# Tuning a nanobody against a GNAT acetyltransferase

The target is an acetyltransferase (GNAT) family protein from Georgenia.

Target sequence: MTSESSTRAPGRPVRLIEGQAASERAARALAAYFAELDQRFEGGFEQDLLERVPPEEVTPPHGDFLLVTELGTGKVLGCGGVRVLDEGTVELRRMWLVPDVRGQGLGRFLLRALENRARALGGRRVVLSLNRALTEARALYESAGYEPVDAFEENPYVDLFLGKEL

Starting nanobody, numbered sequentially rather than by an antibody scheme: EVQLAESGGGLVEPGGSLRLSCAASGRVAAIIRTGWGRQAPGKQRELVATINILGGINYVDSVKGRFTISRDNAKNTVYLQMNSLKPEDTAVYYCNARHLVSAYYIGDSWGQGTQVTVSS

Predicted starting complex, target first:
Amino acid sequence: MTSESSTRAPGRPVRLIEGQAASERAARALAAYFAELDQRFEGGFEQDLLERVPPEEVTPPHGDFLLVTELGTGKVLGCGGVRVLDEGTVELRRMWLVPDVRGQGLGRFLLRALENRARALGGRRVVLSLNRALTEARALYESAGYEPVDAFEENPYVDLFLGKEL
Amino acid sequence: EVQLAESGGGLVEPGGSLRLSCAASGRVAAIIRTGWGRQAPGKQRELVATINILGGINYVDSVKGRFTISRDNAKNTVYLQMNSLKPEDTAVYYCNARHLVSAYYIGDSWGQGTQVTVSS
């Protein structure tokens, strides 16, 4: 018997929920994500520097938005989204975990779920931009095989662009 | 849709104090940040104090040390305690909420405003 696989959730029973771009639970998770960004940048972040994404870009077949919830309680533990940029390329966006559950393997679990959704949307490559305030996420992406790529947007809040062939 | 109702404005002498309240209702789960802006006659509206849902607070320099923003989560209410008021603080004060409109679109809602007049 071998148990060297690191693909499992960290022993906390969780559920993935798809198609959540418009749900109230997703709105709360996204509000926390943006509040964290606001808190980490001096003076907050300015609205006119945020990329505006029409709602249809984050619903199938153009994208999706996922929640991770705790079984039993239904508590939202995290979220993340994908959107199709062009043929074969999918952007990962808005990946966020509540602070209480970070460092427990749930990030890798969510990342793999988002990559699977990217494949289902026709993706052969995933790209993402990494906000300078999200240092913990960088280690996760690098350990999952993401590597630096050329910038695909202009954004003063982004330190690094990463990509991975699926 | 987020609705905001302010109260607490009035007339005070220089050096006086006022406390503004802003009760939020509607889709409050979508709120990212709440705050206070003010608009003096002939001037642009400026945000002077903000508090986000994670507790991060910001002030503009002109009010630091005199104004204190706080939040009562149980009541969905944000307060602005204004001390050591100066004639320059005379303005209509508006409650502001930055909130999600959709998964990726952020908007602002503003209240109706409450007048603060600092005059001898």

Every structure and change in binding described here is a computer prediction, not a measurement.

## 1. Ile31Val/Leu54Ser

Problem: The nanobody's Ile31, in CDR1, only grazes target Ala31, while Leu54, in CDR2, rests against the target's helical Ala35, Glu36 and Gln39. What happens when both shrink?

Solution: The mutant ranks far worse, and no reliable binding pose emerges. Losing leucine's packing is a plausible cause, though the pair does not isolate it. The starting sequence remains the best design so far.

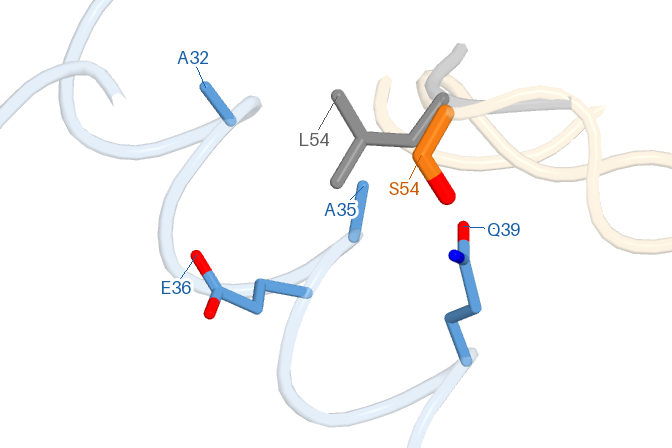
Leu54Ser laid onto the earlier pose beside target Ala35, Glu36 and Gln39, with the old side chain gray, the new one orange and target residues blue. These views use one predicted model apiece and draw its polar contacts as dashes; some don't hold up in repeat predictions, and the text doesn't count them.

## 2. Asn52Arg

Problem: In CDR2, Asn52 touches target Ala35 and hydrogen bonds to target Asp38. Does a positive charge suit a spot next to that acid?

Solution: Arginine ranks far worse and is dropped. The complex cannot be modelled with confidence, but the side chain may be too long for a site where asparagine already reaches its partner.

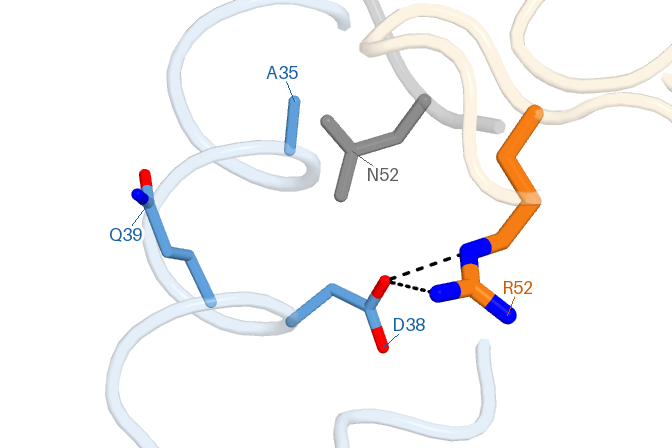
Asn52Arg with target Ala35, Asp38 and Gln39.

## 3. Ile106Tyr

Problem: Ile106, in CDR3, nestles among target Phe34, Phe45, Gln47 and Leu50, and its backbone hydrogen bonds to that glutamine. How does an aromatic ring fare among these neighbors?

Solution: It ranks far worse, with no dependable pose, so isoleucine stays. This largely hydrophobic patch may lack room for a long, rigid side chain with a polar tip.

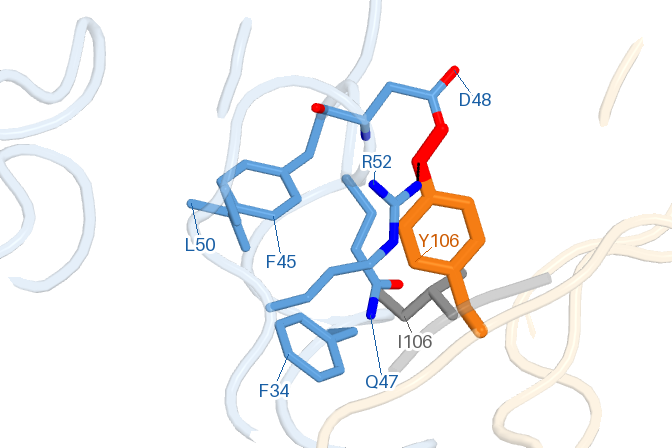
Ile106Tyr with target Phe34, Phe45, Gln47 and Leu50.

## 4. Leu54Ala

Problem: The nanobody's Leu54 covers target Ala35, Glu36 and Gln39. Can a smaller side chain that is still nonpolar do the same job?

Solution: Alanine ranks far worse and leaves the pose uncertain. Together with mutant 1, this suggests that the position needs leucine's reach across the helix.

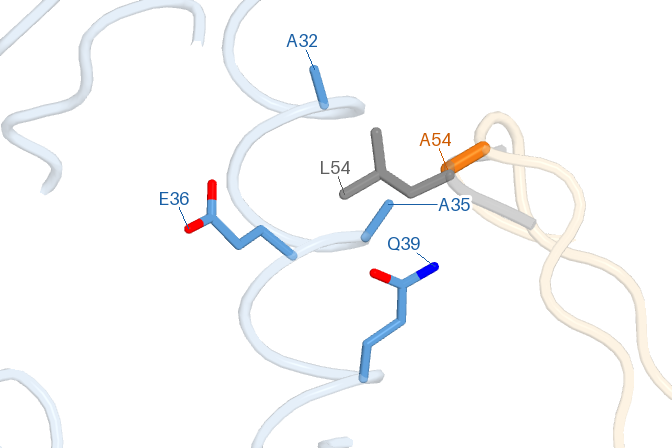
Leu54Ala with target Ala35, Glu36 and Gln39.

## 5. Ile32Met/Asp108Thr

Problem: Ile32, in CDR1, sits on target Ala31, Phe34 and Ala35, while Asp108, in CDR3, just brushes target Gln47. What comes of lengthening one and neutralizing the other?

Solution: The pair ranks far worse, and neither mutation is kept. Without a trustworthy pose, contacts cannot show which is responsible.

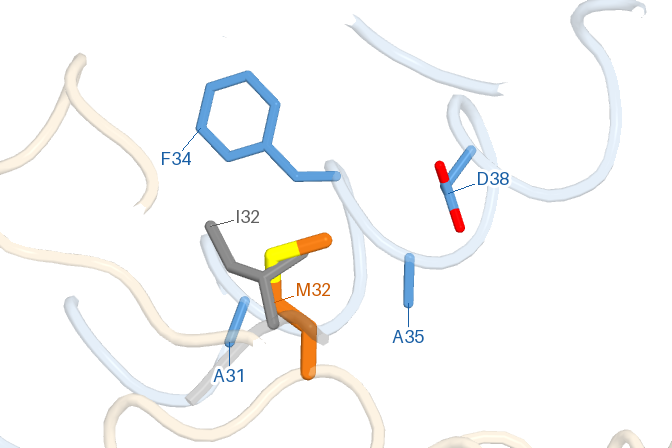
Ile32Met with target Ala31, Phe34, Ala35 and Asp38.

## 6. Asp108Leu

Problem: The nanobody's Asp108 has only marginal contact with target Gln47. Would a hydrophobic residue make more of the position?

Solution: Leucine ranks worse and yields no convincing pose, so the starting design stands. So faint a contact does not explain the loss, although aspartate might help shape CDR3.

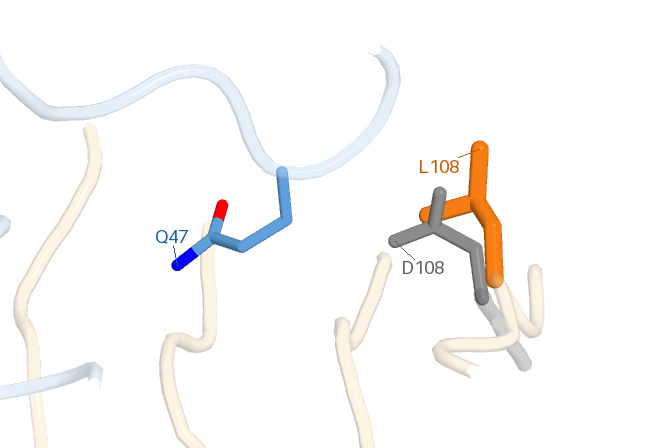
Asp108Leu with target Gln47.

## 7. Ala103Asn

Problem: Ala103, in CDR3, leans on Ala21 in a target loop. What does a larger, polar side chain do here?

Solution: This mutant ranks far better and becomes the best design so far. Asn103 hydrogen bonds to the backbone of target Ala21 and Ser23 and packs against target Ala27 and Leu30. Loops often leave backbone groups free, and satisfying them with an amide probably explains the gain. Elsewhere, the nanobody's Tyr104 also bonds to the backbone of target Ala21, and its Asn52 switches partners from target Asp38 to Gln39.

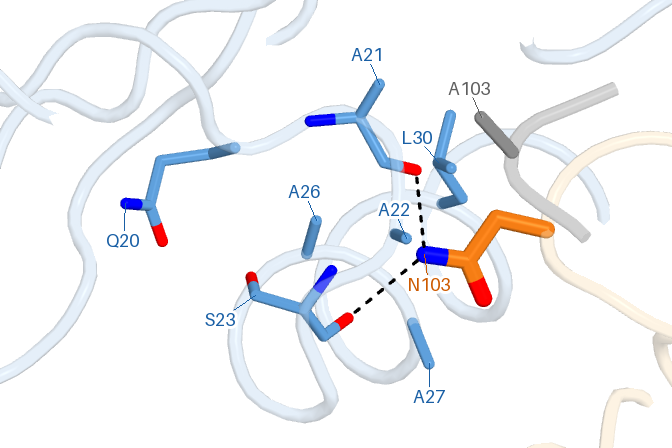
Ala103Asn with target Ala21, Ser23, Ala27 and Leu30.

## 8. Arg98Lys/Tyr104Ser

Problem: In CDR3, Arg98 hydrogen bonds to the backbone of target Phe45. Tyr104, in the same loop, bonds to target Ala21 and lies against it and target Val53, Pro55 and Val58. How do two smaller residues compare?

Solution: They rank better, and both are carried forward. Lys98 packs against target Phe45 and hydrogen bonds to target Gln47, which loses its bond to the nanobody's Ile106. Ser104 bonds to the backbone of target Val53 through both its own backbone and its hydroxyl. That close pairing may outweigh the lost ring, but neither mutation can take sole credit.

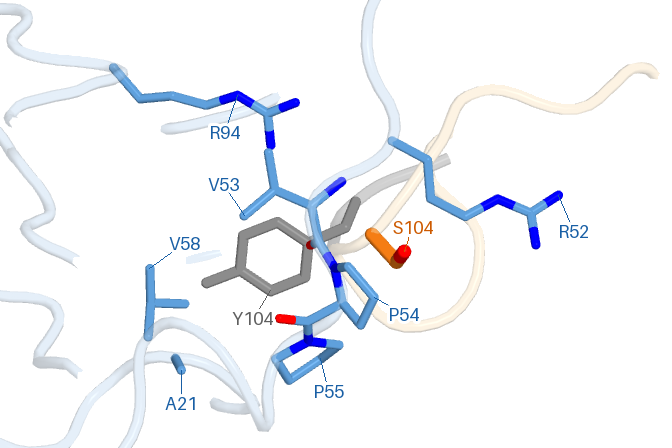
Tyr104Ser with target Ala21, Val53, Pro55 and Val58.

## 9. Ser102Asn

Problem: Ser102, in CDR3, hardly reaches target Pro55. Does an amide find anything more to hold?

Solution: The ranking is about the same, and serine is retained. Asparagine makes the same glancing contact, suggesting that neither side chain contributes much.

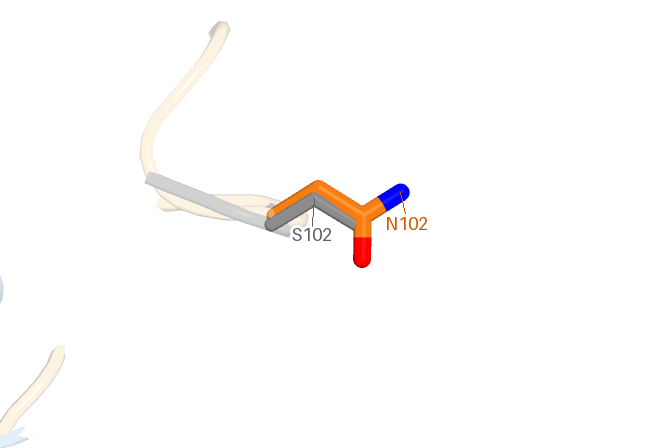
Ser102Asn, with no target residue near enough to draw.

## 10. Ile53Val/Asn103Leu

Problem: Ile53, in CDR2, contacts target Ala31, Ala32 and Ala35. The nanobody's Asn103 bonds to the backbone of target Ala21 and Ser23. What if the first is trimmed and the second turns hydrophobic?

Solution: The result ranks far worse and is set aside. Val53 scarcely meets the alanines. Leu103 packs against target Ala21, Leu30, Val58 and Phe65, but its side chain cannot hydrogen bond, and the nanobody's Lys98 and Ser104 lose bonds too. The new packing seems a poor trade, though both mutations may contribute.

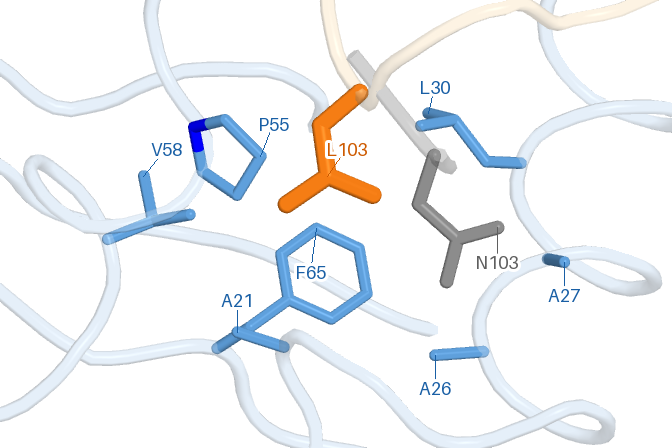
Asn103Leu with target Ala21, Leu30, Val58 and Phe65.

## 11. Ser104Asp

Problem: The nanobody's Ser104 pairs with the backbone of target Val53. With target arginines nearby, how does an acid perform?

Solution: Aspartate ranks worse, so serine stays. Asp104 forms salt bridges with target Arg93 and Arg94 but merely rests on target Val53, and the nanobody's Lys98 loses its bond to target Gln47. Burying a charge costs favorable contact with water, so the bridges may not repay the lost hydrogen bonds.

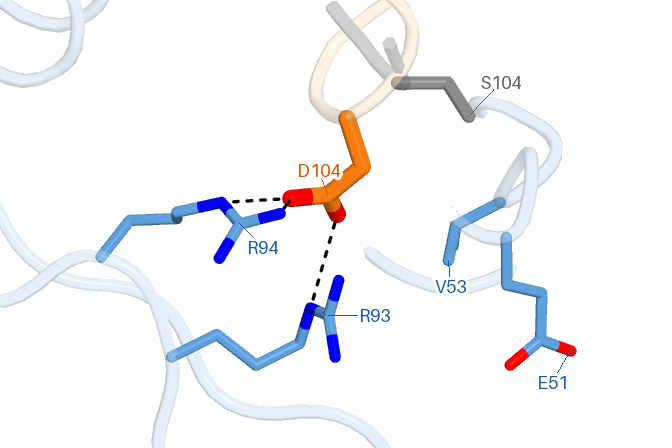
Ser104Asp with target Val53, Arg93 and Arg94, the old binder laid onto the new pose.

## 12. Asn103Gly

Problem: Besides bonding to the target loop, the nanobody's Asn103 touches target Ala22, Ala27 and Leu30. What follows from removing its side chain?

Solution: The mutant ranks worse and is discarded. Gly103 only skims target Leu30, Val53 and Pro55, although the nanobody's Ser104 gains a bond to target Arg94. This supports the idea that the amide anchors CDR3.

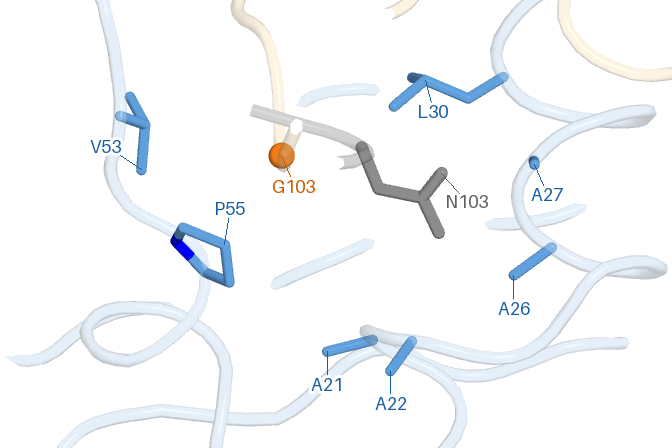
Asn103Gly with target Ala21, Ala22, Ala27 and Leu30.

## 13. Ala30Leu

Problem: Ala30, in CDR1, makes only slight contact with target Ala31. How does a longer hydrophobic side chain fare?

Solution: Leucine ranks better and joins the best design so far. It reaches the target's helical Ala27 and Arg28, probably covering surface that alanine left open. The nanobody's Arg33 also gains a bond to the backbone of target Gly43, while its Ile53 gives up packing against target Ala31 and Ala32.

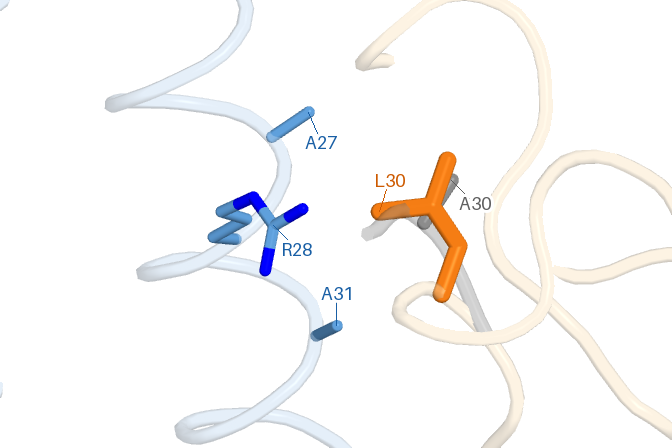
Ala30Leu with target Ala27, Arg28 and Ala31.

## 14. Asn103Trp/Ile106Gln

Problem: The nanobody's Asn103 bonds to target Ala21 and Ser23, and its Ile106 lies against target Phe34, Phe45 and Gln47. What if the polar site becomes aromatic and the hydrophobic site polar?

Solution: This combination ranks far worse and is not kept. The pose shifts, with Trp103 against target Leu30, Val53, Val58, Phe65 and Arg94, and Gln106 only just meeting target Phe34 and Phe45. Either the lost hydrogen bonds or the lost hydrophobic fit could be responsible.

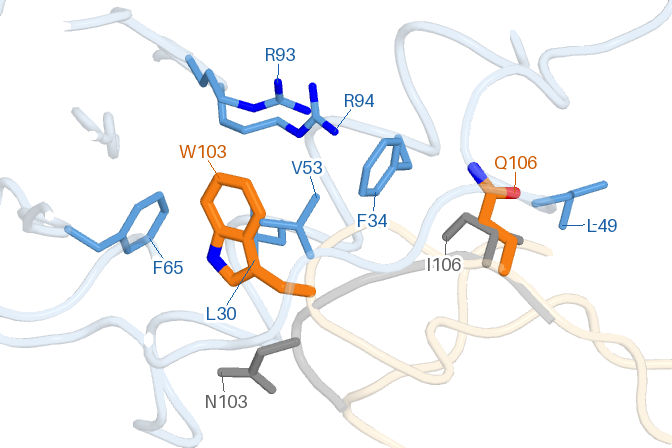
Asn103Trp/Ile106Gln with target Leu30, Phe34, Val53, Phe65 and Arg94.

## 15. Ile32Thr/Ile53Val

Problem: The nanobody's Ile32 now contacts target Ala31, Phe34, Ala35, Asp38 and Phe45, while its Ile53 rests on target Ala35. Can smaller beta-branched residues stand in?

Solution: The mutant ranks about level, so both isoleucines remain. Thr32 still packs against target Phe34 and Ala35, which may be enough, while Val53 has little contact. This tolerance hints that Asn103Leu was the larger problem in mutant 10, though the backgrounds differ.

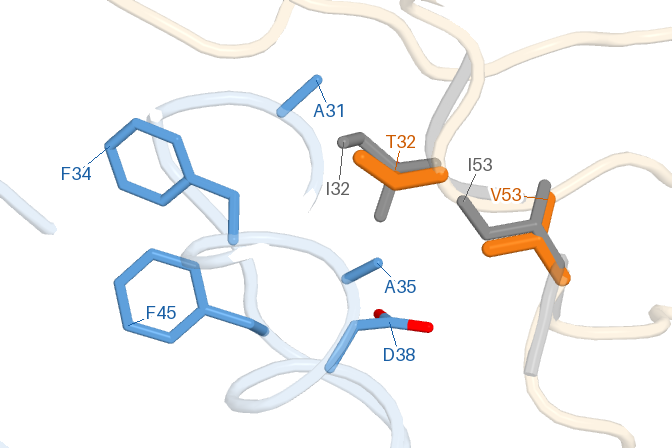
Ile32Thr/Ile53Val with target Ala31, Phe34, Ala35, Asp38 and Phe45.

## 16. Asn52Leu/Ser104Asp

Problem: The nanobody's Asn52 hydrogen bonds to target Asp38 and the backbone of target Ala35, and its Ser104 to target Val53 and Arg94. What do leucine and aspartate do in their places?

Solution: Together they rank far worse and are dropped. In a shifted pose, Leu52 lands on target Glu24 and Asp104 has no stable partner. Aspartate was already unfavorable alone, and removing the CDR2 amide probably adds to the damage.

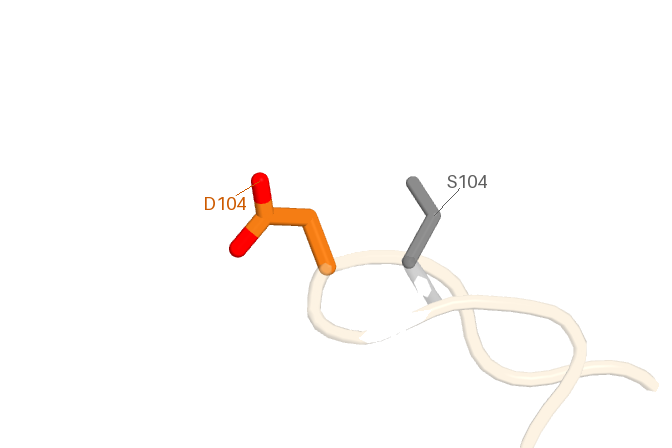
Ser104Asp, with the old binder laid onto the new pose and no target residue close enough to show.

## 17. Leu30Gly/Ser104Tyr

Problem: The nanobody's Leu30 covers target Ala27 and Arg28, and its Ser104 pairs with target Val53. What happens when bulk leaves the first site and returns to the second?

Solution: The design ranks far worse, so neither mutation survives. Gly30 makes minimal contact, Tyr104 lies on target Val53, Pro54 and Pro55 without serine's hydrogen bonds, and the nanobody's Arg27 loses its salt bridge to target Glu24. Losses in both loops likely matter.

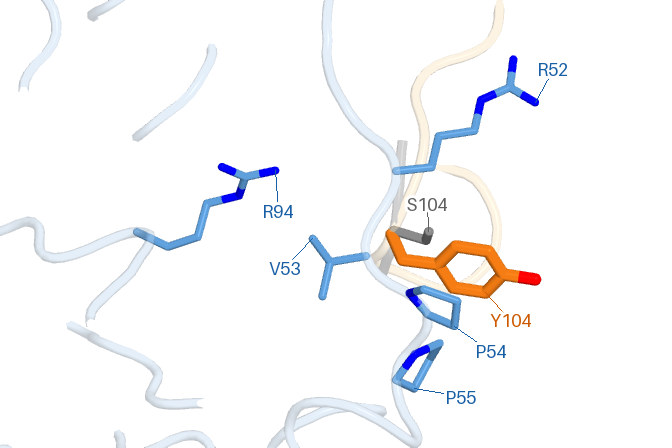
Ser104Tyr with target Val53, Pro54, Pro55 and Arg94.

## 18. Gly55Leu

Problem: Gly55, in CDR2, lies just within reach of target Gln39. What does adding a side chain do?

Solution: Leucine ranks worse, and glycine stays. Leu55 finds no lasting target contact, and some CDR1 contacts disappear. Glycine may permit a backbone turn that leucine strains.

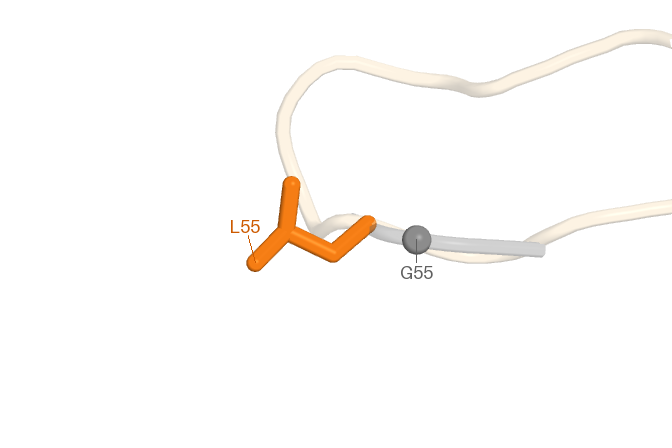
Gly55Leu, with no target residue within drawing range.

## What this target wants

The best design overall carries Ala30Leu/Arg98Lys/Ala103Asn/Tyr104Ser. It ranks far better than the start, and its interface is predicted with confidence.

Final sequence: EVQLAESGGGLVEPGGSLRLSCAASGRVALIIRTGWGRQAPGKQRELVATINILGGINYVDSVKGRFTISRDNAKNTVYLQMNSLKPEDTAVYYCNAKHLVSNSYIGDSWGQGTQVTVSS

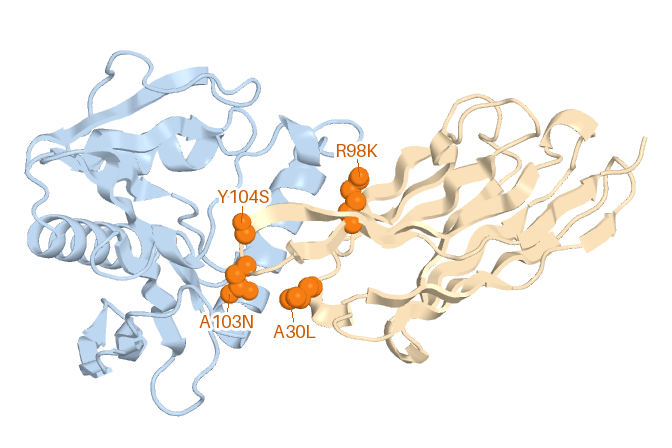
The final complex, with the target pale blue, the nanobody pale orange and the side chains that differ from the start as orange spheres.

On the target's helical face, the predictions favor aliphatic side chains with enough reach. The nanobody's Leu30 covers target Ala27 and Arg28, and its Leu54 covers target Ala35, Glu36 and Gln39. Its Ile32, Leu100 and Ile106 gather around target Phe34. Smaller branched residues are tolerated together at nanobody positions 32 and 53.

Polar contacts flank that packing in the model: nanobody Arg27 pairs with target Glu24, nanobody Arg33 and Asn52 with target Asp38, and nanobody Lys98 and Asp108 with target Gln47. At the target's loops, the predictions favor compact, neutral residues that hydrogen bond to backbone. Nanobody Asn103, beside target Ala21 and Ser23, is the clearest case, and Ser104 plays a similar role at target Val53.

On the nanobody, the predictions argue against shortening Leu54, putting arginine at 52 or tyrosine at 106, and placing leucine at the peripheral positions 55 and 108. They also disfavor designs that trade the hydrogen bonds at 103 and 104 for hydrophobic bulk or salt bridges.